# Single swaps in a nanobody against a bacterial cupin domain-containing protein

The target, a bacterial cupin domain-containing protein: MKKIILALGLLTTFVSTGVYAQQSGVKRTDLQRHPLEAVGYETIQARIDLAPGTAVGMHSHPGEEVIYVLEGIFEYQLEGEKPVVLKAGEVLFIPAGKNHSAKNIGTGKASELATYIVRKDKPLLVYKK

The starting nanobody: EVQLVESGGGVVQPGGSLRLSCAASGFTISDNSLYWYRQAAGIERELIASINSEGWDYYVDSVKGRFTISRDNSENTMYLQMNSLRAEDTGLYYCAAYGFEEPGRFGLLYWGQGTLVTVSS

Predicted complex (target, then binder):
Amino acid sequence: MKKIILALGLLTTFVSTGVYAQQSGVKRTDLQRHPLEAVGYETIQARIDLAPGTAVGMHSHPGEEVIYVLEGIFEYQLEGEKPVVLKAGEVLFIPAGKNHSAKNIGTGKASELATYIVRKDKPLLVYKK
Amino acid sequence: EVQLVESGGGVVQPGGSLRLSCAASGFTISDNSLYWYRQAAGIERELIASINSEGWDYYVDSVKGRFTISRDNSENTMYLQMNSLRAEDTGLYYCAAYGFEEPGRFGLLYWGQGTLVTVSS
Repeated sequence: MKKIILALGLLTTFVSTGVYAQQSGVKRTDLQRHPLEAVGYETIQARIDLAPGTAVGMHSHPGEEVIYVLEGIFEYQLEGEKPVVLKAGEVLFIPAGKNHSAKNIGTGKASELATYIVRKDKPLLVYKK
Repeated sequence: EVQLVESGGGVVQPGGSLRLSCAASGFTISDNSLYWYRQAAGIERELIASINSEGWDYYVDSVKGRFTISRDNSENTMYLQMNSLRAEDTGLYYCAAYGFEEPGRFGLLYWGQGTLVTVSS
């Protein structure tokens, strides 16, 4: 029995995980994470990159999100509110627990700097439903 | 299969009007955000108007007050009424819609093939 072939199969499993991230066209790059003086809270800063024609569906965070658009054109929809179209240099505040979506409506890459002020013992992303 | 088919393009004089249609199949437009883009020669494709499932619309400044996006959910069709057309409105007009993959966490933008609008002076 040739067990060497099974070891090569494990390498393809690792590549498959990377392929899921590439197929979605949404890339999250963690930049920094720090506990806050407020007990049980942390700040997280990440860059979110959306390939052309991709979107993140309705979701929320266990705290506030402050967005600075770095590149491209986003459409943000906060639940129950008029959507806004924002480009590089523009900003958005998302209240704690507010469901929202982000869509790349440009023809190139779109990137945002996201700063979260969130409960550290909760999942950062909570998808609606 | 998701399909978007534009129609209604043509040649028009400055100050004229056209109505573009975007017929959708393979999905129901009532739950989706819908978009019009245009591409002039030598320029990147640009968003010009959108309408969401709740009926809120958006227009870029260059078309605001001249163009009206609308939809007819019973015909599964979106429209763009273009009035007071100018030479700079010449280009290919595309409709687009987001489809969300199951379980609805990631969206992909689907495109029509485009319809040509020529505003000749």

Residues are numbered sequentially along each chain, without an antibody numbering scheme. All structures and outcomes here were computed, by predicting each complex and comparing the interfaces, and none was measured.

The site lay across several target strands and their adjoining loops. The nanobody's CDR3 followed target residues G53 to G57, making backbone hydrogen bonds, and also reached S24, V26, K103, N104 and Y127. CDR1 and nearby framework residues met target E75 and I105, while CDR2 covered Q77 and much of the stretch from E81 to V85.

## R105K

R105K in CDR3 ranked worse than the starting design. The arginine had rested against target Y127 while its backbone hydrogen-bonded to that of target G57. With lysine, the nanobody could not be placed reliably. Positive charge alone was apparently insufficient, perhaps because arginine's flat guanidinium group suits an aromatic neighbour better than lysine's amine does.

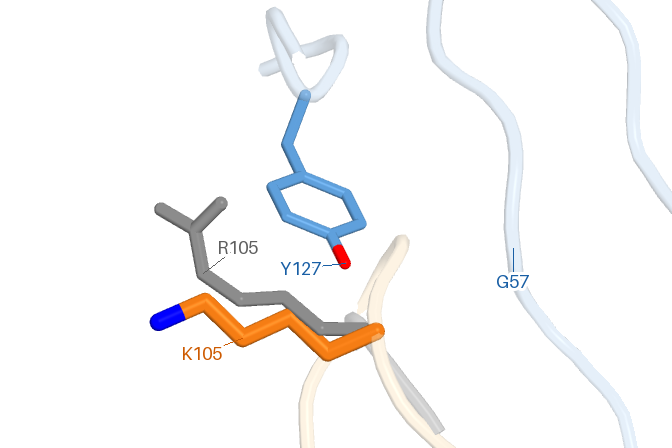
R105K beside target G57 and Y127, with the old side chain in gray, the new one in orange and target residues in blue. Dashes in these pictures mark polar contacts in a single prediction; the text counts only contacts that most of the models share.

## W56Q

The modelled interface deteriorated with W56Q in CDR2. Tryptophan had lain against target E81, K82 and P83, and the glutamine design had no dependable pose. An indole offers a broad face to a proline ring and to the aliphatic part of a lysine, which a small polar amide probably could not match.

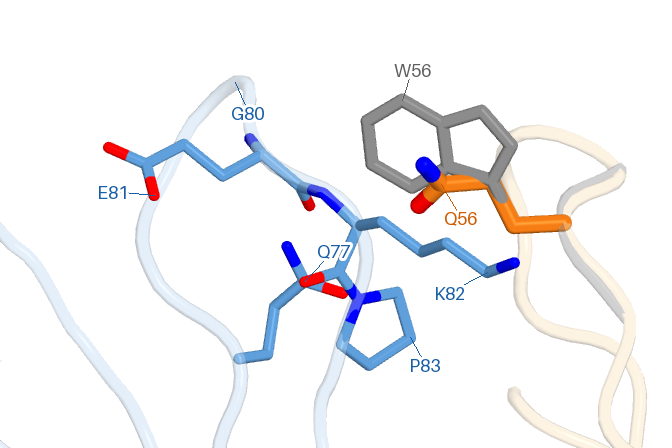
W56Q laid onto the earlier design's pose, with target Q77, G80, E81, K82 and P83.

## D57T

The neighbouring CDR2 swap, D57T, was predicted to be beneficial, and this became the best design so far. Both aspartate and threonine only grazed target K82, so the contacts did not explain the gain. Threonine's preference for extended backbone may have helped support the residues on either side.

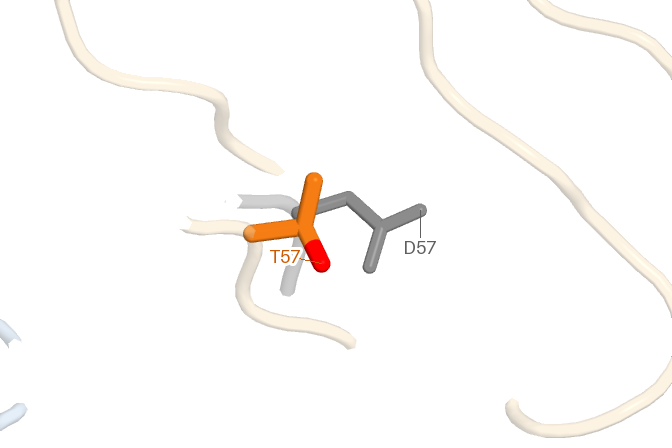
D57T, with no target residue close enough to be drawn.

## W56L

With D57T carried forward, W56L ranked far worse. In the best design so far, the tryptophan covered target K82 and P83, whereas leucine left the binding arrangement uncertain. Since a hydrophobic replacement had now failed alongside a polar one, the size and flatness of the ring seemed to matter.

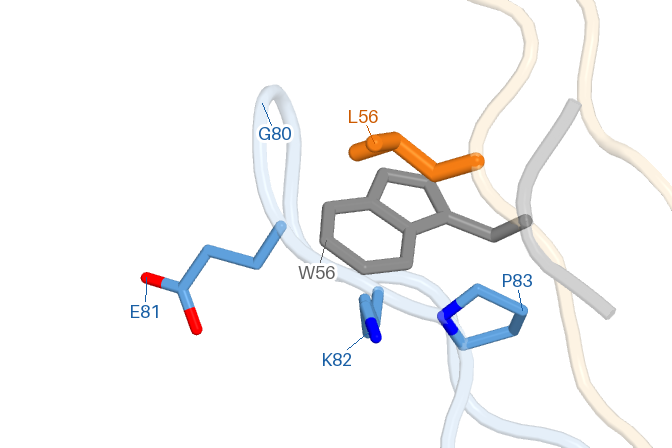
W56L beside target G80, E81, K82 and P83.

## Y35V

Y35V in CDR1 made the modelled interaction much weaker. Tyrosine had hydrogen-bonded to target E75 and sat against both E75 and I105. No reliable complex emerged with valine, which has no hydroxyl and was probably too short to fill the same space.

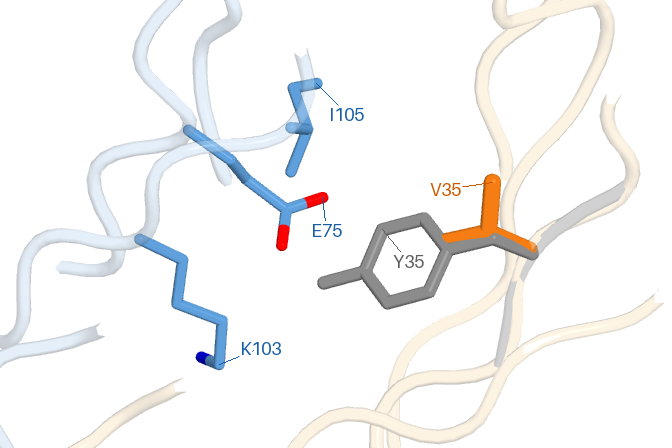
Y35V laid onto the earlier design's pose, with target E75, K103 and I105.

## Y58L

Y58L in CDR2 was predicted to be neutral and was not carried forward. Tyrosine had leaned on target V85, while leucine settled against target P83. Trading one nonpolar contact for another plausibly left the balance about even.

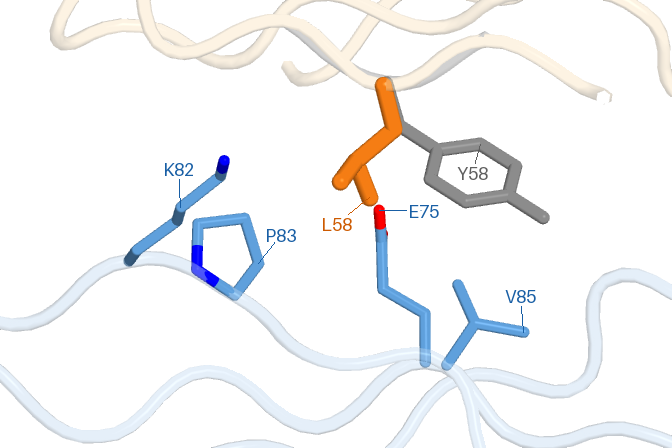
Y58L with the old binder laid onto the new pose, showing target E75, K82, P83 and V85.

## Y58M

At the same position, Y58M ranked worse than the best design so far. Methionine gave up tyrosine's contact with target V85 and, unlike leucine, found no consistent partner. Its flexible, unbranched chain may have been harder to hold against this surface.

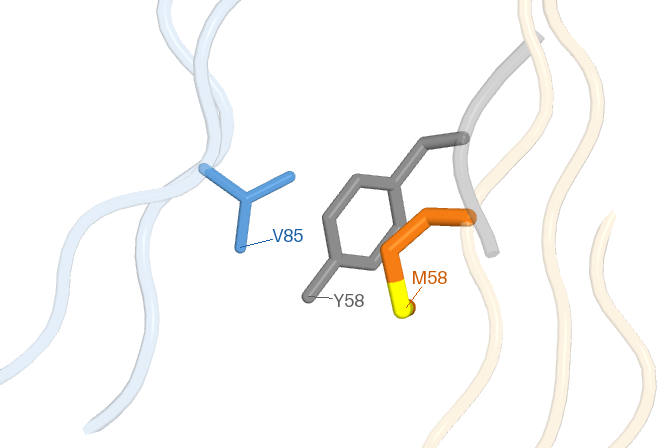
Y58M beside target V85.

## P103G

The modelled interface improved with P103G in CDR3, which joined D57T in the best design so far. Proline and glycine each made only a glancing contact with target K128, but the nanobody's pose shifted. Removing proline's backbone restraint may have let the loop settle more comfortably, although no new contact at this position confirmed that.

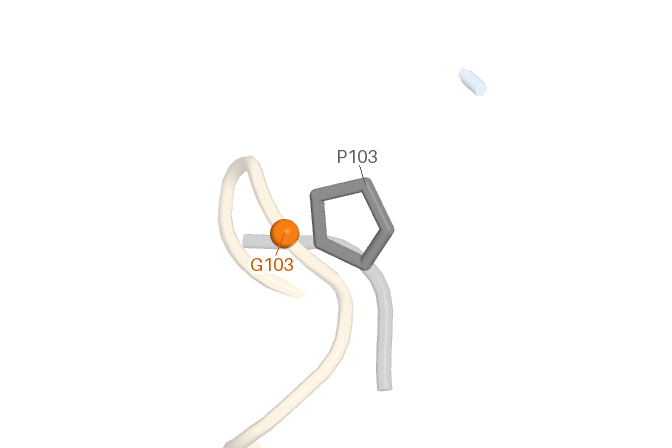
P103G, with no target residue near enough to appear.

## Y98L

Made on the design carrying D57T and P103G, Y98L in CDR3 was predicted to be strongly deleterious. The tyrosine had nestled among target G53, T54, A55 and K103 and hydrogen-bonded to the backbones of T54 and N104. Leucine gave no trustworthy pose, probably because it lacked both the ring's reach and its polar tip.

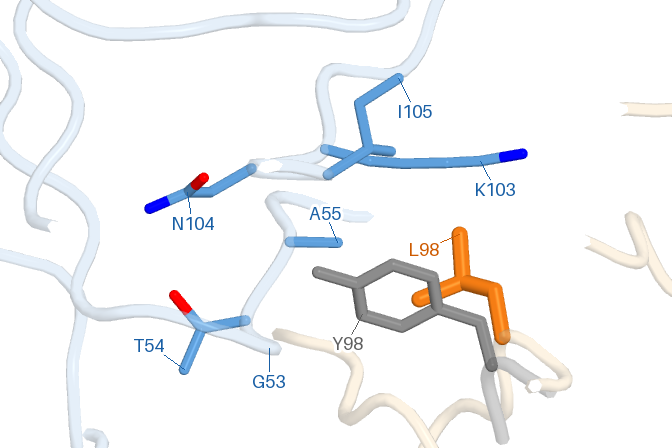
Y98L among target G53, T54, A55, K103, N104 and I105.

## Y98N

Y98N also ranked far worse than the best design so far. Tyrosine's grip on the target segments around T54 and N104 again gave way to an uncertain placement. Asparagine can form hydrogen bonds but is much shorter. Together, the two swaps suggested that this position needed a polar group held at the end of a long, rigid ring.

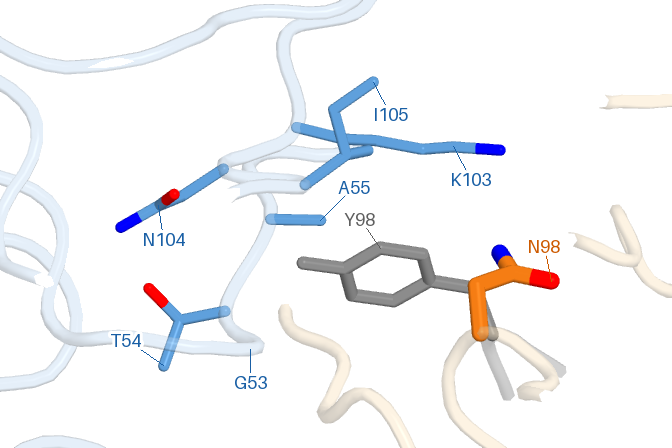
Y98N among target G53, T54, A55, K103, N104 and I105.

## F100R

The modelled interaction became much weaker with F100R in CDR3. Phenylalanine had covered target A55, G57 and K103, while arginine made no persistent contact with the target. Small residues such as alanine and glycine leave a shallow surface that suits a ring, and a positive charge near target K103 may have added a further penalty.

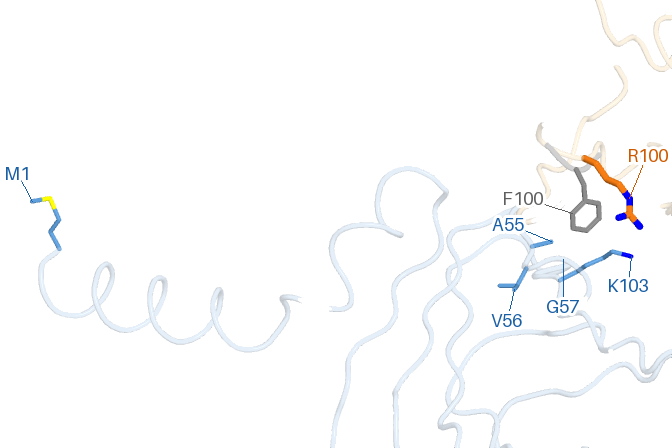
F100R with target M1, A55, V56, G57 and K103.

## R105P

R105P caused a large deterioration in the modelled interface. Proline kept both the backbone hydrogen bond to target G57 and the contact with target Y127, though the pose moved. The contacts therefore did not account for the loss. Proline may have constrained CDR3 unfavourably and, like lysine, been a poor substitute for arginine's shape.

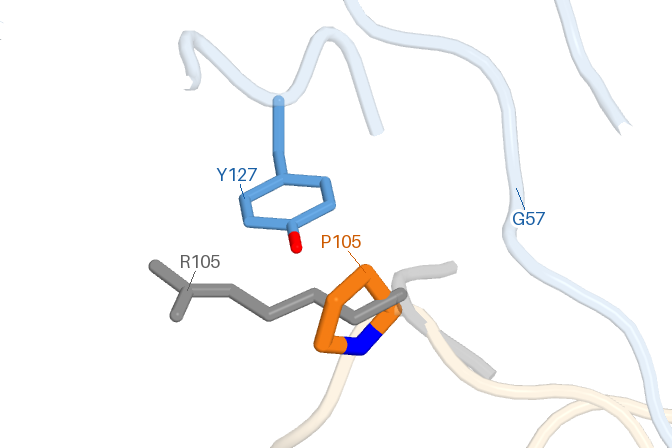
R105P beside target G57 and Y127.

## G107L

The design with G107L in CDR3 ranked far worse. Leucine preserved glycine's backbone hydrogen bond to target A55 and added packing against that residue. However, the pose shifted, and nanobody F100 lost its contacts with target A55, G57 and K103. The new side chain seemed to crowd out the phenylalanine, so its own contact came at a greater cost elsewhere.

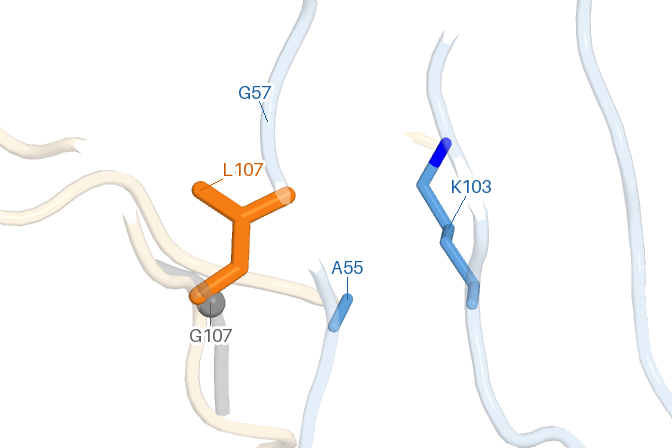
G107L with target A55, G57 and K103.

## W56D

Back in CDR2, W56D was predicted to be highly deleterious. Tryptophan had lain over target K82 and P83, and with aspartate the complex could not be modelled with confidence. Any attraction to the lysine apparently failed to compensate for the missing ring, consistent with the glutamine and leucine results.

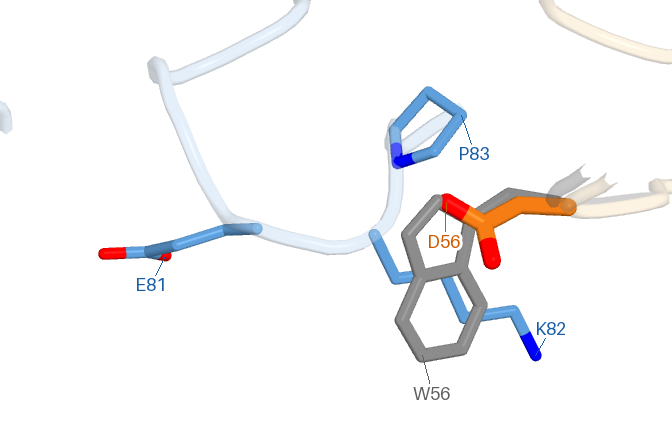
W56D laid onto the earlier design's pose, with target E81, K82 and P83.

## L109G

L109G in CDR3 greatly weakened the modelled interaction. Leucine had pressed against target G53 and shared a backbone hydrogen bond with it, but the glycine design had no well-defined pose. Glycine can make the same bond in principle, so lost side-chain packing or added flexibility was the likelier cause.

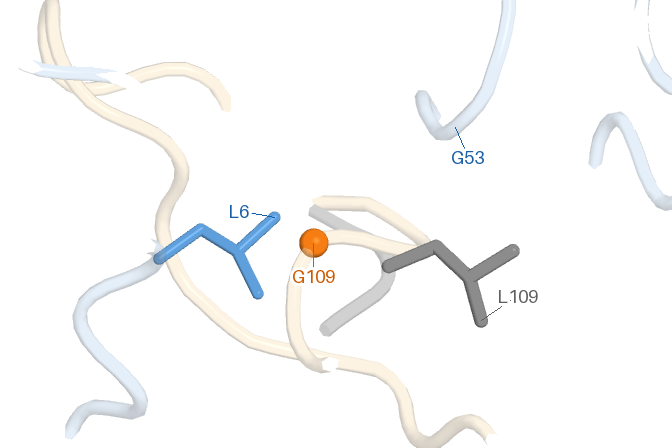
L109G laid onto the earlier design's pose, with target L6 and G53.

## G99I

G99I in CDR3 ranked far better and was kept alongside D57T and P103G. Glycine had only brushed target I4, and isoleucine had no stable target partner, so direct contacts did not explain the improvement. One possibility is that a β-branched residue stiffened the backbone between nanobody Y98 and F100, holding both rings in useful positions.

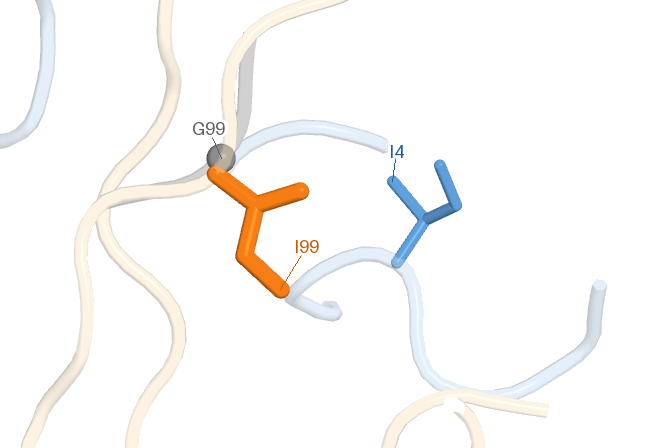
G99I with target I4.

## F100Q

Against this new best design so far, F100Q ranked worse. Phenylalanine's contacts with target A55, G57 and K103 dwindled to a marginal one between glutamine and G57. As with arginine, a flexible polar side chain appeared to be a poor replacement for the nonpolar ring.

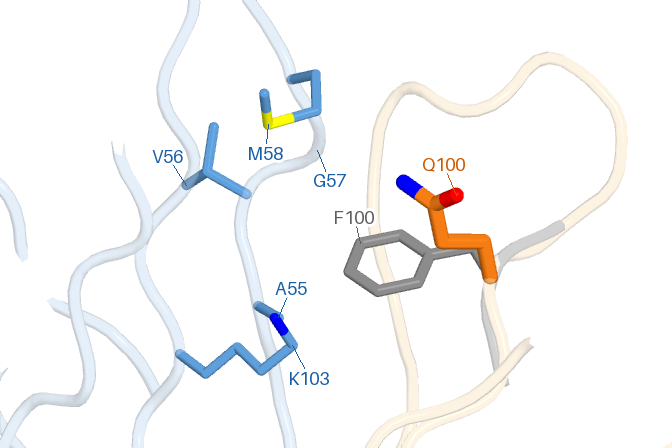
F100Q with target A55, V56, G57, M58 and K103.

## The design with D57T, G99I and P103G

The best design overall: EVQLVESGGGVVQPGGSLRLSCAASGFTISDNSLYWYRQAAGIERELIASINSEGWTYYVDSVKGRFTISRDNSENTMYLQMNSLRAEDTGLYYCAAYIFEEGGRFGLLYWGQGTLVTVSS

It ranked far better than the start, and its interface was predicted with confidence. Most starting contacts remained. Nanobody R45 now also met target T107, Y98 added packing against target N104, and W56 no longer lay against target E81.

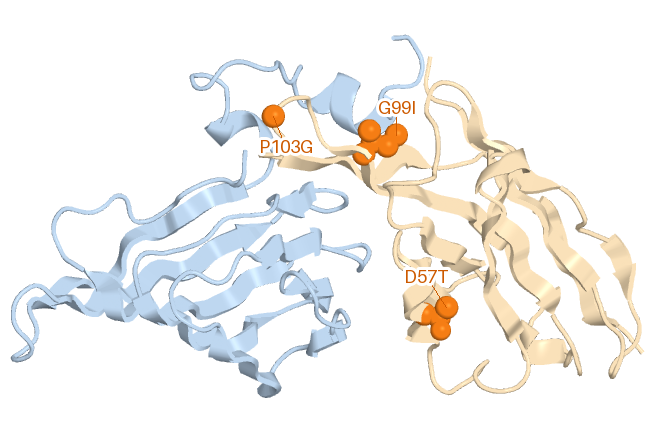
The whole final complex, with the target in pale blue, the binder in pale orange and the side chains that differ from the start as orange spheres.

## What this target wants from a binder

The predictions favored aromatic side chains at the main contact points. On the nanobody, these were Y98 bridging the backbones of target T54 and N104, Y35 meeting target E75 and I105, W56 covering target K82 and P83, and F100 lying over target A55, G57 and K103. Every replacement tried at these positions ranked worse, although no other aromatic was tested. Nanobody position 58 was more tolerant, accepting leucine but not methionine. Y37, L47, N52 and F106 also contacted the target but were never varied.

The models also favored a CDR3 whose backbone paired with target G57, A55 and G53 through nanobody positions 105, 107 and 109. Arginine was preferred to lysine or proline at 105, glycine to leucine at 107, and leucine to glycine at 109. The predicted gains came from T57, I99 and G103, which had little or no target contact and may have acted through loop shape. On this evidence, the predictions favored tuning the residues beside the anchors, while avoiding loss of the key rings, bulk that displaces F100, or removal of the side chain at 109.